Designing a minibinder for a rhodanese-like protein

The target is a rhodanese-like protein from Cyanobacterium, or possibly one domain of it: MNFNSINVQELAQILAEENQAIQLIDVREEMEAQIASIPQFKLLPLSKYEQWANKIKEEFNPELETIVICHHGIRSANMCQWLVAQGFKNVKNVVGGIDAYSIYVDNTINRY

The starting design is a 79-residue helical minibinder: DELKEEYEKNNEELNELSKLVEEGKNPESLERDFKYFKFMLKLYIKDNKDDKEKSKMYKIFLKKLKKIEKKFKKKVKKQ

Folding the sequences together gives this model.
Amino acid sequence: MNFNSINVQELAQILAEENQAIQLIDVREEMEAQIASIPQFKLLPLSKYEQWANKIKEEFNPELETIVICHHGIRSANMCQWLVAQGFKNVKNVVGGIDAYSIYVDNTINRY
Amino acid sequence: DELKEEYEKNNEELNELSKLVEEGKNPESLERDFKYFKFMLKLYIKDNKDDKEKSKMYKIFLKKLKKIEKKFKKKVKKQ
């Protein structure tokens, strides 16, 4: 089992559907989220991995679609690989991260 | 083959990170990318110590990642 990728246009379509069954995780740090954020994503900072990792299946359902974002898509790809190893069945990485989302979808989101 | 697919995905991620370094993206953000990529590779090496093929693959990528990071640090220092 491996994870898949989506581009930011596909992400925009998913967000517009407002499907509450899709789990949205942002693995950036709090300082980054203060600069730029997409409100629908829940922030799960990688610096706090040891605080949340053992509770991941209590907070999120491994059977539901899970989409992971970060700044450029690198950190989130690593997290996607980890989620698959935890038994998550449908995991997707956002290629280009919030930076690409700002450029191509919503230019009101600050770049940094 | 799952191992081949995982290799290809890690290779794609290394290539993308190298491209971001060449493009001069935010160095604080790239520092986080390097830090957590290294963290995850080390975690995978530890968790797969009994699977010699996977463990070897992650060690190869850790070595490649450190080479890219060295180039990144030189570029940031020159600026």

The site centres on a target helix bearing Ile74, Arg75, Asn78, Gln81 and Trp82. Around it lie the N-terminal residues, His71 and His72, Glu29 and Glu32, Leu46 and Tyr49, and the C-terminal Tyr112. The binder meets this surface mainly through its first two helices and the loop between them.

All structures here are computed, and every verdict on binding comes from a prediction of the interface, not an experiment. Mutations are always in the binder, and each variant is made from and compared with the current lead, initially the starting design.

1. What does p.Asn10Gln do in helix 1? It is predicted to be neutral and is not kept. Asn10 only grazes the target's Gln81, while the longer glutamine reaches it with a hydrogen bond. That bond brings no evident net gain, and binder Ser29 stops resting against target His71.

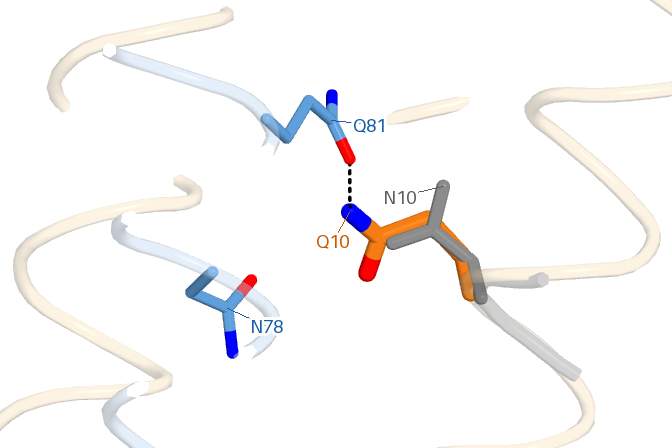
p.Asn10Gln near target Asn78 and Gln81, with the old side chain gray, the new one orange and target residues blue. In every panel, a dashed line is a polar contact in that particular model; some don't hold up in repeat predictions, and the text doesn't count them.

2. How do p.Glu5Pro, p.Arg32Glu and p.Asp33Thr fare together? The variant comes out far behind in the prediction, with no reliable placement on the target. In the current lead, Glu5 skims target Asn2, while Arg32 and Asp33 in helix 2 form salt bridges with target Glu32 and Arg75, respectively. Losing those charge pairs could be responsible, as could a proline disturbing helix 1.

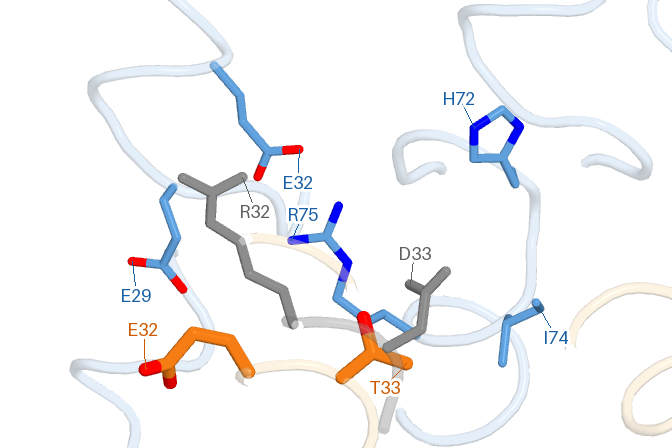
p.Asp33Thr and p.Arg32Glu with target Glu29, Glu32, His72, Ile74 and Arg75.

3. What about p.Glu13His, p.Asn26Lys and p.Phe37Leu? This is a much poorer predicted binder. His13 keeps the contact with target Ala77 and adds Phe3, and Leu37 still meets target Ile74 and Asn78. In the loop, however, Lys26 gives up asparagine's contact with target Tyr112, and binder Ser29 and Leu20 lose target His71 and Ile74, respectively. The loop end may be loosening, though no single mutation can be blamed.

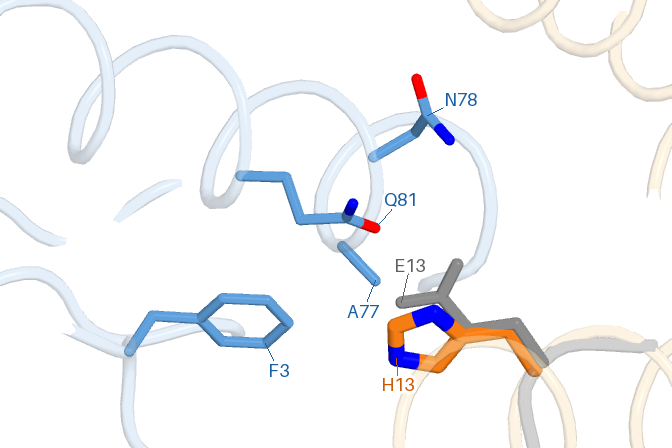
p.Glu13His with target Phe3, Ala77, Asn78 and Gln81.

4. What follows from p.Leu43Val in helix 2? The prediction is essentially unchanged, and the current lead stays. Valine lies against target Tyr49 as leucine does, so the smaller hydrophobic side chain appears sufficient, even though binder Leu17 and Ser29 lose some packing.

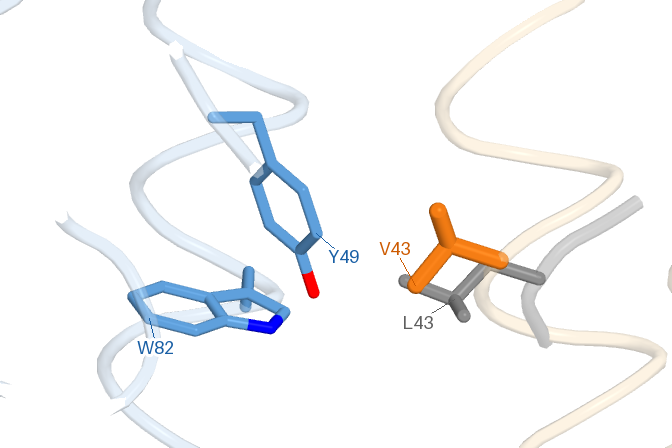
p.Leu43Val with target Tyr49 and Trp82.

5. How does p.Leu20Arg affect helix 1? It is predicted to be strongly deleterious, and the binder no longer docks convincingly. Leu20 nestles against target His72 and Ile74. A long, charged side chain probably suits that contact poorly, especially with target Arg75 in the neighbourhood.

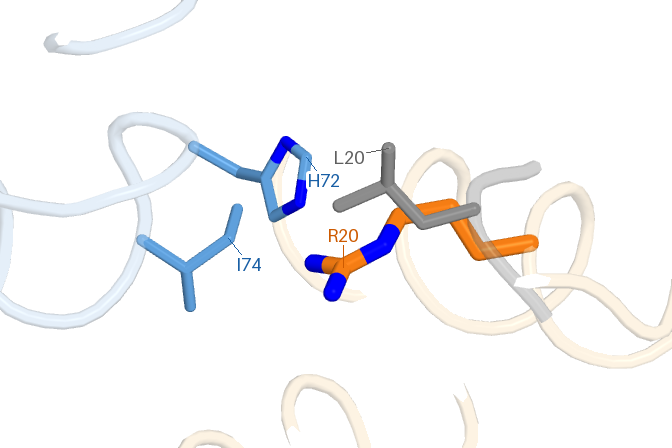
p.Leu20Arg with target His72 and Ile74.

6. What happens with p.Glu6Leu? The variant comes out level in the prediction and is set aside. Glu6, early in helix 1, only brushes target Asn2 and Gln81, whereas leucine settles against Gln81. Binder Asp33 gains a hydrogen bond to target His72 and Ser29 loses packing with target His71, with no apparent net effect.

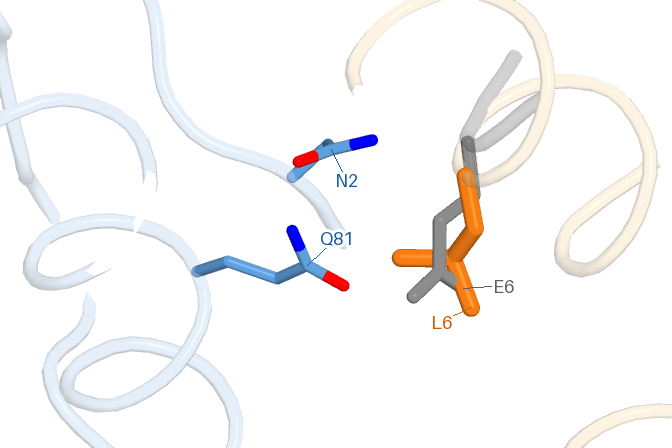
p.Glu6Leu with target Asn2 and Gln81.

7. What is the effect of p.Asn26Ser in the loop? The variant is predicted to bind more weakly. Asn26 rests against target Tyr112, but serine makes no lasting contact with the target. The shorter side chain probably cannot reach as well, although a change in the loop's preferred shape is also possible.

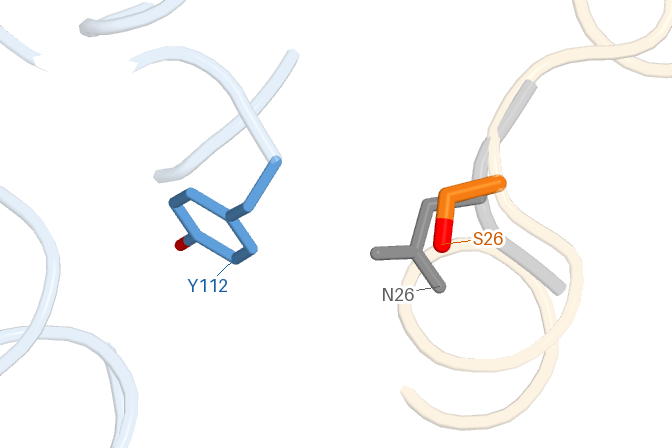
p.Asn26Ser with target Tyr112.

8. How does the set p.Glu6Phe, p.Met40Leu and p.Leu43Met perform? It falls far behind in the prediction. Phe6 is as marginal as the glutamate, and Met43 still meets target Tyr49. Met40 touches both Asn78 and Trp82 of the target, but the branched leucine retains only Asn78. That loss is a plausible cause, though it is not isolated, and binder Lys9 and Leu20 also shed contacts.

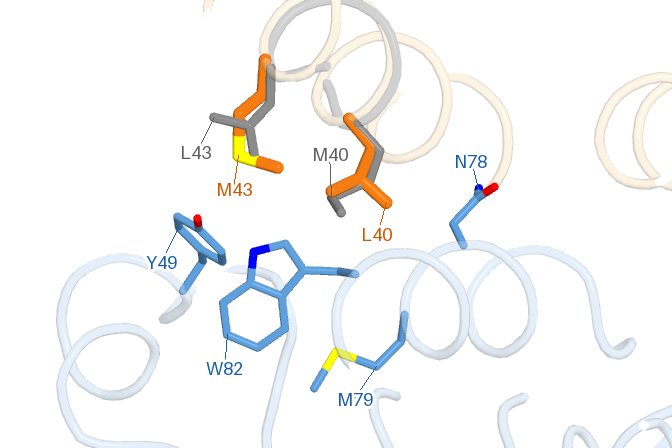
p.Met40Leu and p.Leu43Met with target Tyr49, Asn78, Met79 and Trp82.

9. What does p.Asp33Thr do alone? It makes a far poorer predicted binder, with no dependable docking arrangement. Asp33 leans on target Ile74 and pairs with Arg75, a salt bridge that uncharged threonine cannot make. This mutation would by itself be enough to account for the result of variant 2.

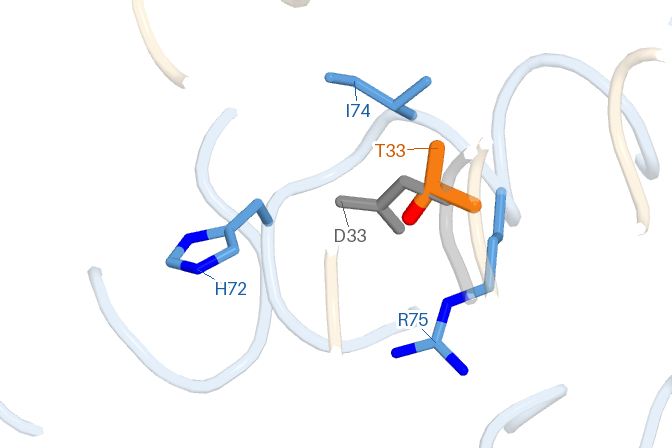
p.Asp33Thr with target His72, Ile74 and Arg75.

10. Where do p.Glu5Phe, p.Glu13Val and p.Leu20Trp leave the design? It is predicted to bind much more weakly. Phe5 gains contact with target Asn2 and Phe3, residue 13 moves from Ala77 to Ile74, and Trp20 keeps His72 but loses Ile74. Binder Asn26 and Ser29 gain hydrogen bonds to target His72, while Lys9 loses its bond to the target's Phe3 backbone and Glu16 leaves Ile74. Together, these changes suggest that helix 1 sits less well.

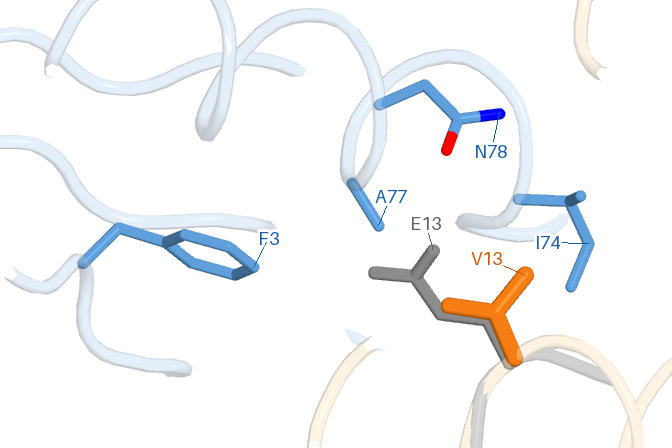
p.Glu13Val with target Phe3, Ile74, Ala77 and Asn78.

11. And p.Glu6Asn? It is predicted to be neutral, so the starting design remains the current lead. Asparagine turns a glancing contact into a hydrogen bond with target Asn2. Binder Ser29 loses packing with target His71 and Asn26 with Tyr112, which suggests that the Tyr112 contact alone may not explain variant 7.

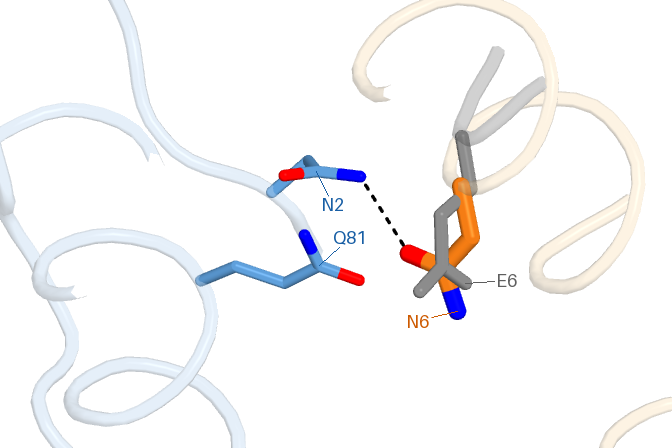
p.Glu6Asn with target Asn2 and Gln81.

12. What comes of p.Tyr36Phe in helix 2? It is predicted to be beneficial and becomes the current lead. Tyr36 touches target Leu46, Ser47 and Arg75 and hydrogen-bonds to the Ser47 backbone. Without the hydroxyl, the ring lies against Leu46 and Asn78, and binder Ser29 gains a hydrogen bond to target Arg75. A nonpolar ring may settle more comfortably here, although binder Met40 loses target Asn78, and Tyr44 loses both Asn78 and Trp82.

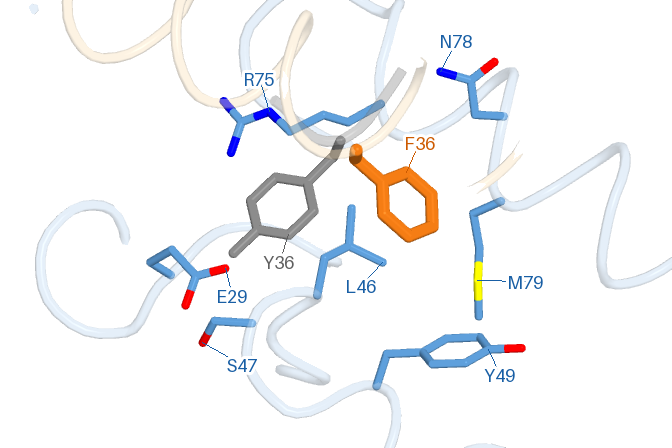
p.Tyr36Phe with target Glu29, Leu46, Ser47, Tyr49, Arg75, Asn78 and Met79.

13. How do p.Leu20Phe, p.Arg32Met and p.Phe36Leu compare with the current lead? They come out far behind in the prediction. Phe20 retains target His72 and Ile74. Met32 stays against target Glu29 and Arg75 but loses the salt bridge to Glu32, and Leu36 keeps Leu46 while trading Asn78 for Ser47 and Arg75. Losing the bridge or the aromatic ring at 36 may matter, but the contacts do not single out a cause.

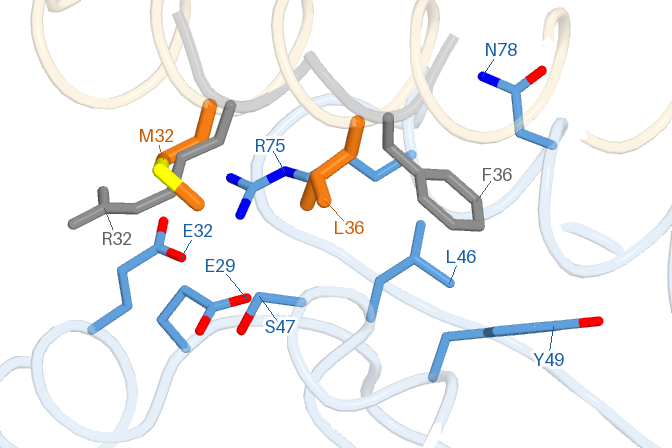
p.Phe36Leu and p.Arg32Met with target Glu29, Glu32, Leu46, Ser47, Tyr49, Arg75 and Asn78.

14. What does p.Asp33Asn change? The variant is predicted to bind far more weakly and cannot be placed with confidence. Asparagine has nearly the shape of aspartate but no charge. Taken with the threonine result, this points to the salt bridge with target Arg75 as what position 33 supplies.

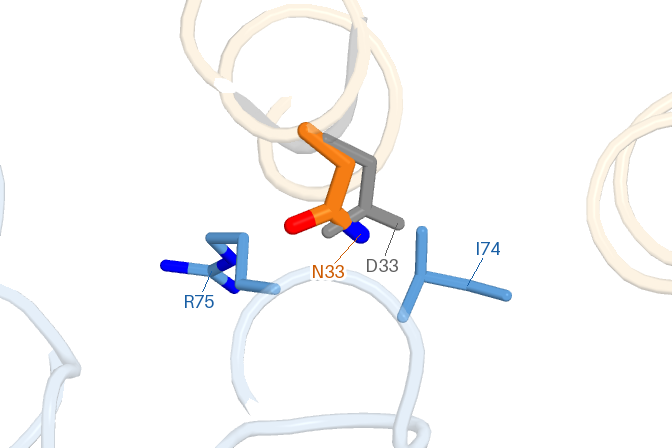
p.Asp33Asn, laid onto the earlier design's pose, with target Ile74 and Arg75.

15. What about p.Tyr44Asp, late in helix 2? It is neither a better nor a poorer predicted binder and is not carried forward. Tyr44 lies against target Gln81, which aspartate hardly reaches, while binder Phe36 picks up target Arg75. The tyrosine seems to contribute little in this setting.

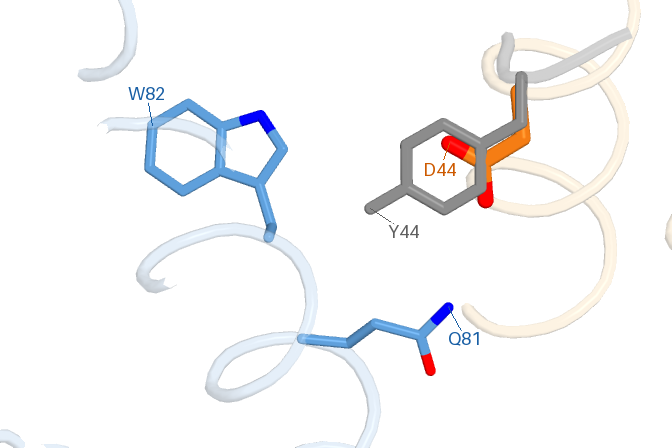
p.Tyr44Asp with target Gln81 and Trp82.

16. How do p.Glu2Lys, p.Glu5Gln and p.Glu6Asp play out? Together they are predicted to be neutral, leaving the current lead in place. Residues 2 and 5 only skim target Met1 and Asn2, before and after. Glu6, which in the current lead hydrogen-bonds to target Gln81, gives way to an aspartate that bonds to Asn2. This end of helix 1 appears tolerant of polar exchanges.

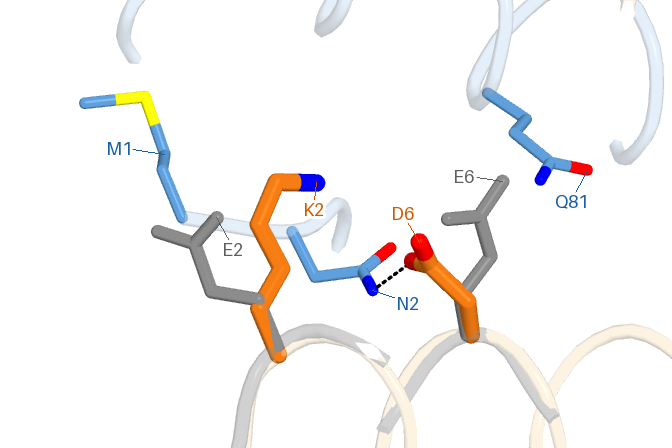
p.Glu6Asp and p.Glu2Lys with target Met1, Asn2 and Gln81.

17. What results from p.Lys4Glu, p.Arg32Tyr and p.Tyr44Phe? The variant comes out ahead in the prediction, and all three mutations enter the current lead. Residue 4 has no persistent target contact in either form. Tyr32 still meets target Glu29, Glu32 and Arg75, giving up arginine's salt bridge but also its like-charge clash with Arg75. Phe44 adds target Trp82 to Gln81, and binder Phe36 gains target Val27, Arg75 and Met79, while Leu17 and Asp33 slip off Ile74. Less repulsion and fuller aromatic packing are plausible reasons, but the credit cannot be divided.

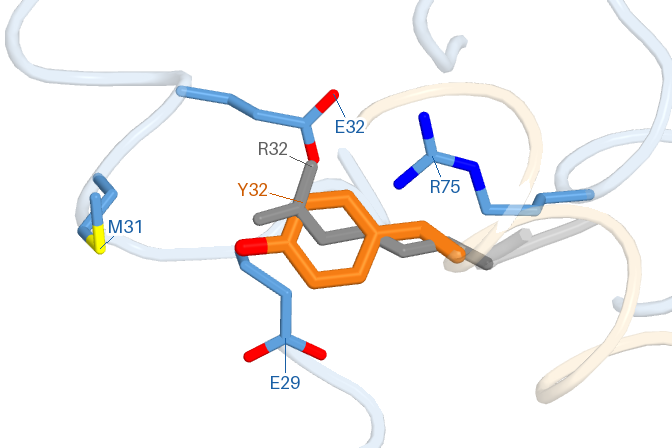
p.Arg32Tyr with target Glu29, Met31, Glu32 and Arg75.

18. What do p.Glu16Leu, p.Phe37Tyr and p.Met40Phe do? The variant is predicted to bind about as tightly as the current lead and is not kept. Leu16 and Tyr37 preserve their predecessors' contacts with target Ile74 and, for Tyr37, Asn78. Phe40 adds target Leu46 and Met79 to Asn78 and Trp82, but binder Phe36 loses target Val27 and Leu20 loses Ile74. The bigger ring may merely redistribute the packing.

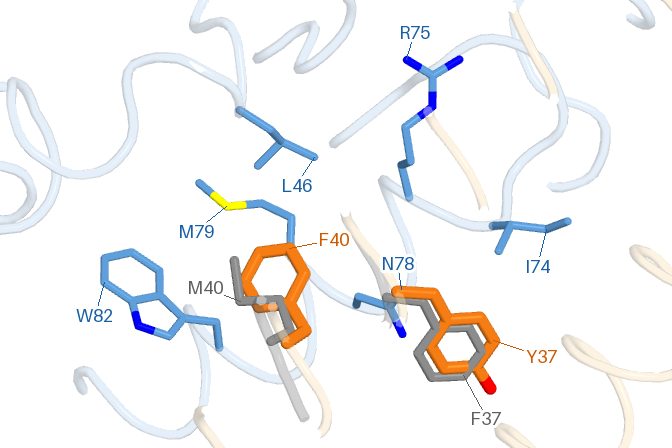
p.Met40Phe and p.Phe37Tyr with target Leu46, Ile74, Arg75, Asn78, Met79 and Trp82.

The best design overall is variant 17, which carries p.Lys4Glu, p.Arg32Tyr, p.Tyr36Phe and p.Tyr44Phe. Its interface is modelled with confidence, and it is a far better predicted binder than the starting design: DELEEEYEKNNEELNELSKLVEEGKNPESLEYDFKFFKFMLKLFIKDNKDDKEKSKMYKIFLKKLKKIEKKFKKKVKKQ

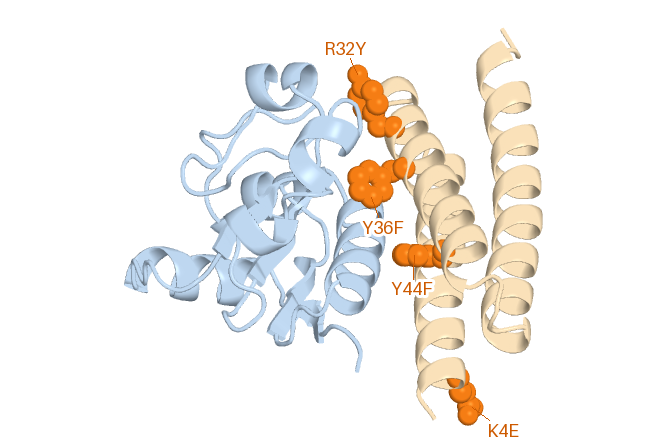
The final complex, with the target pale blue, the binder pale orange and side chains that differ from the start as orange spheres.

What does this target want from a binder? The predictions most clearly favor a negative charge at binder position 33, facing target Arg75, and leucine at 20, against target His72 and Ile74. They prefer asparagine to serine at loop position 26, and phenylalanine to tyrosine at 36, where the final ring sits among target Val27, Leu46, Arg75, Asn78 and Met79.

Helix 2 carries further packing through Phe37, Phe39 and Met40, and position 40 may need a side chain that reaches target Trp82. Tyr32 and Phe44 are favored, but only as a set with Glu4. Positions 6, 10 and 43 look permissive, and new hydrogen bonds at 6 and 10 bring no predicted gain.

The predictions argue against neutralizing Asp33 or placing arginine at 20. Aromatic rings at 20 and leucine at 36 or 40 also deserve caution, though each appears only alongside other mutations.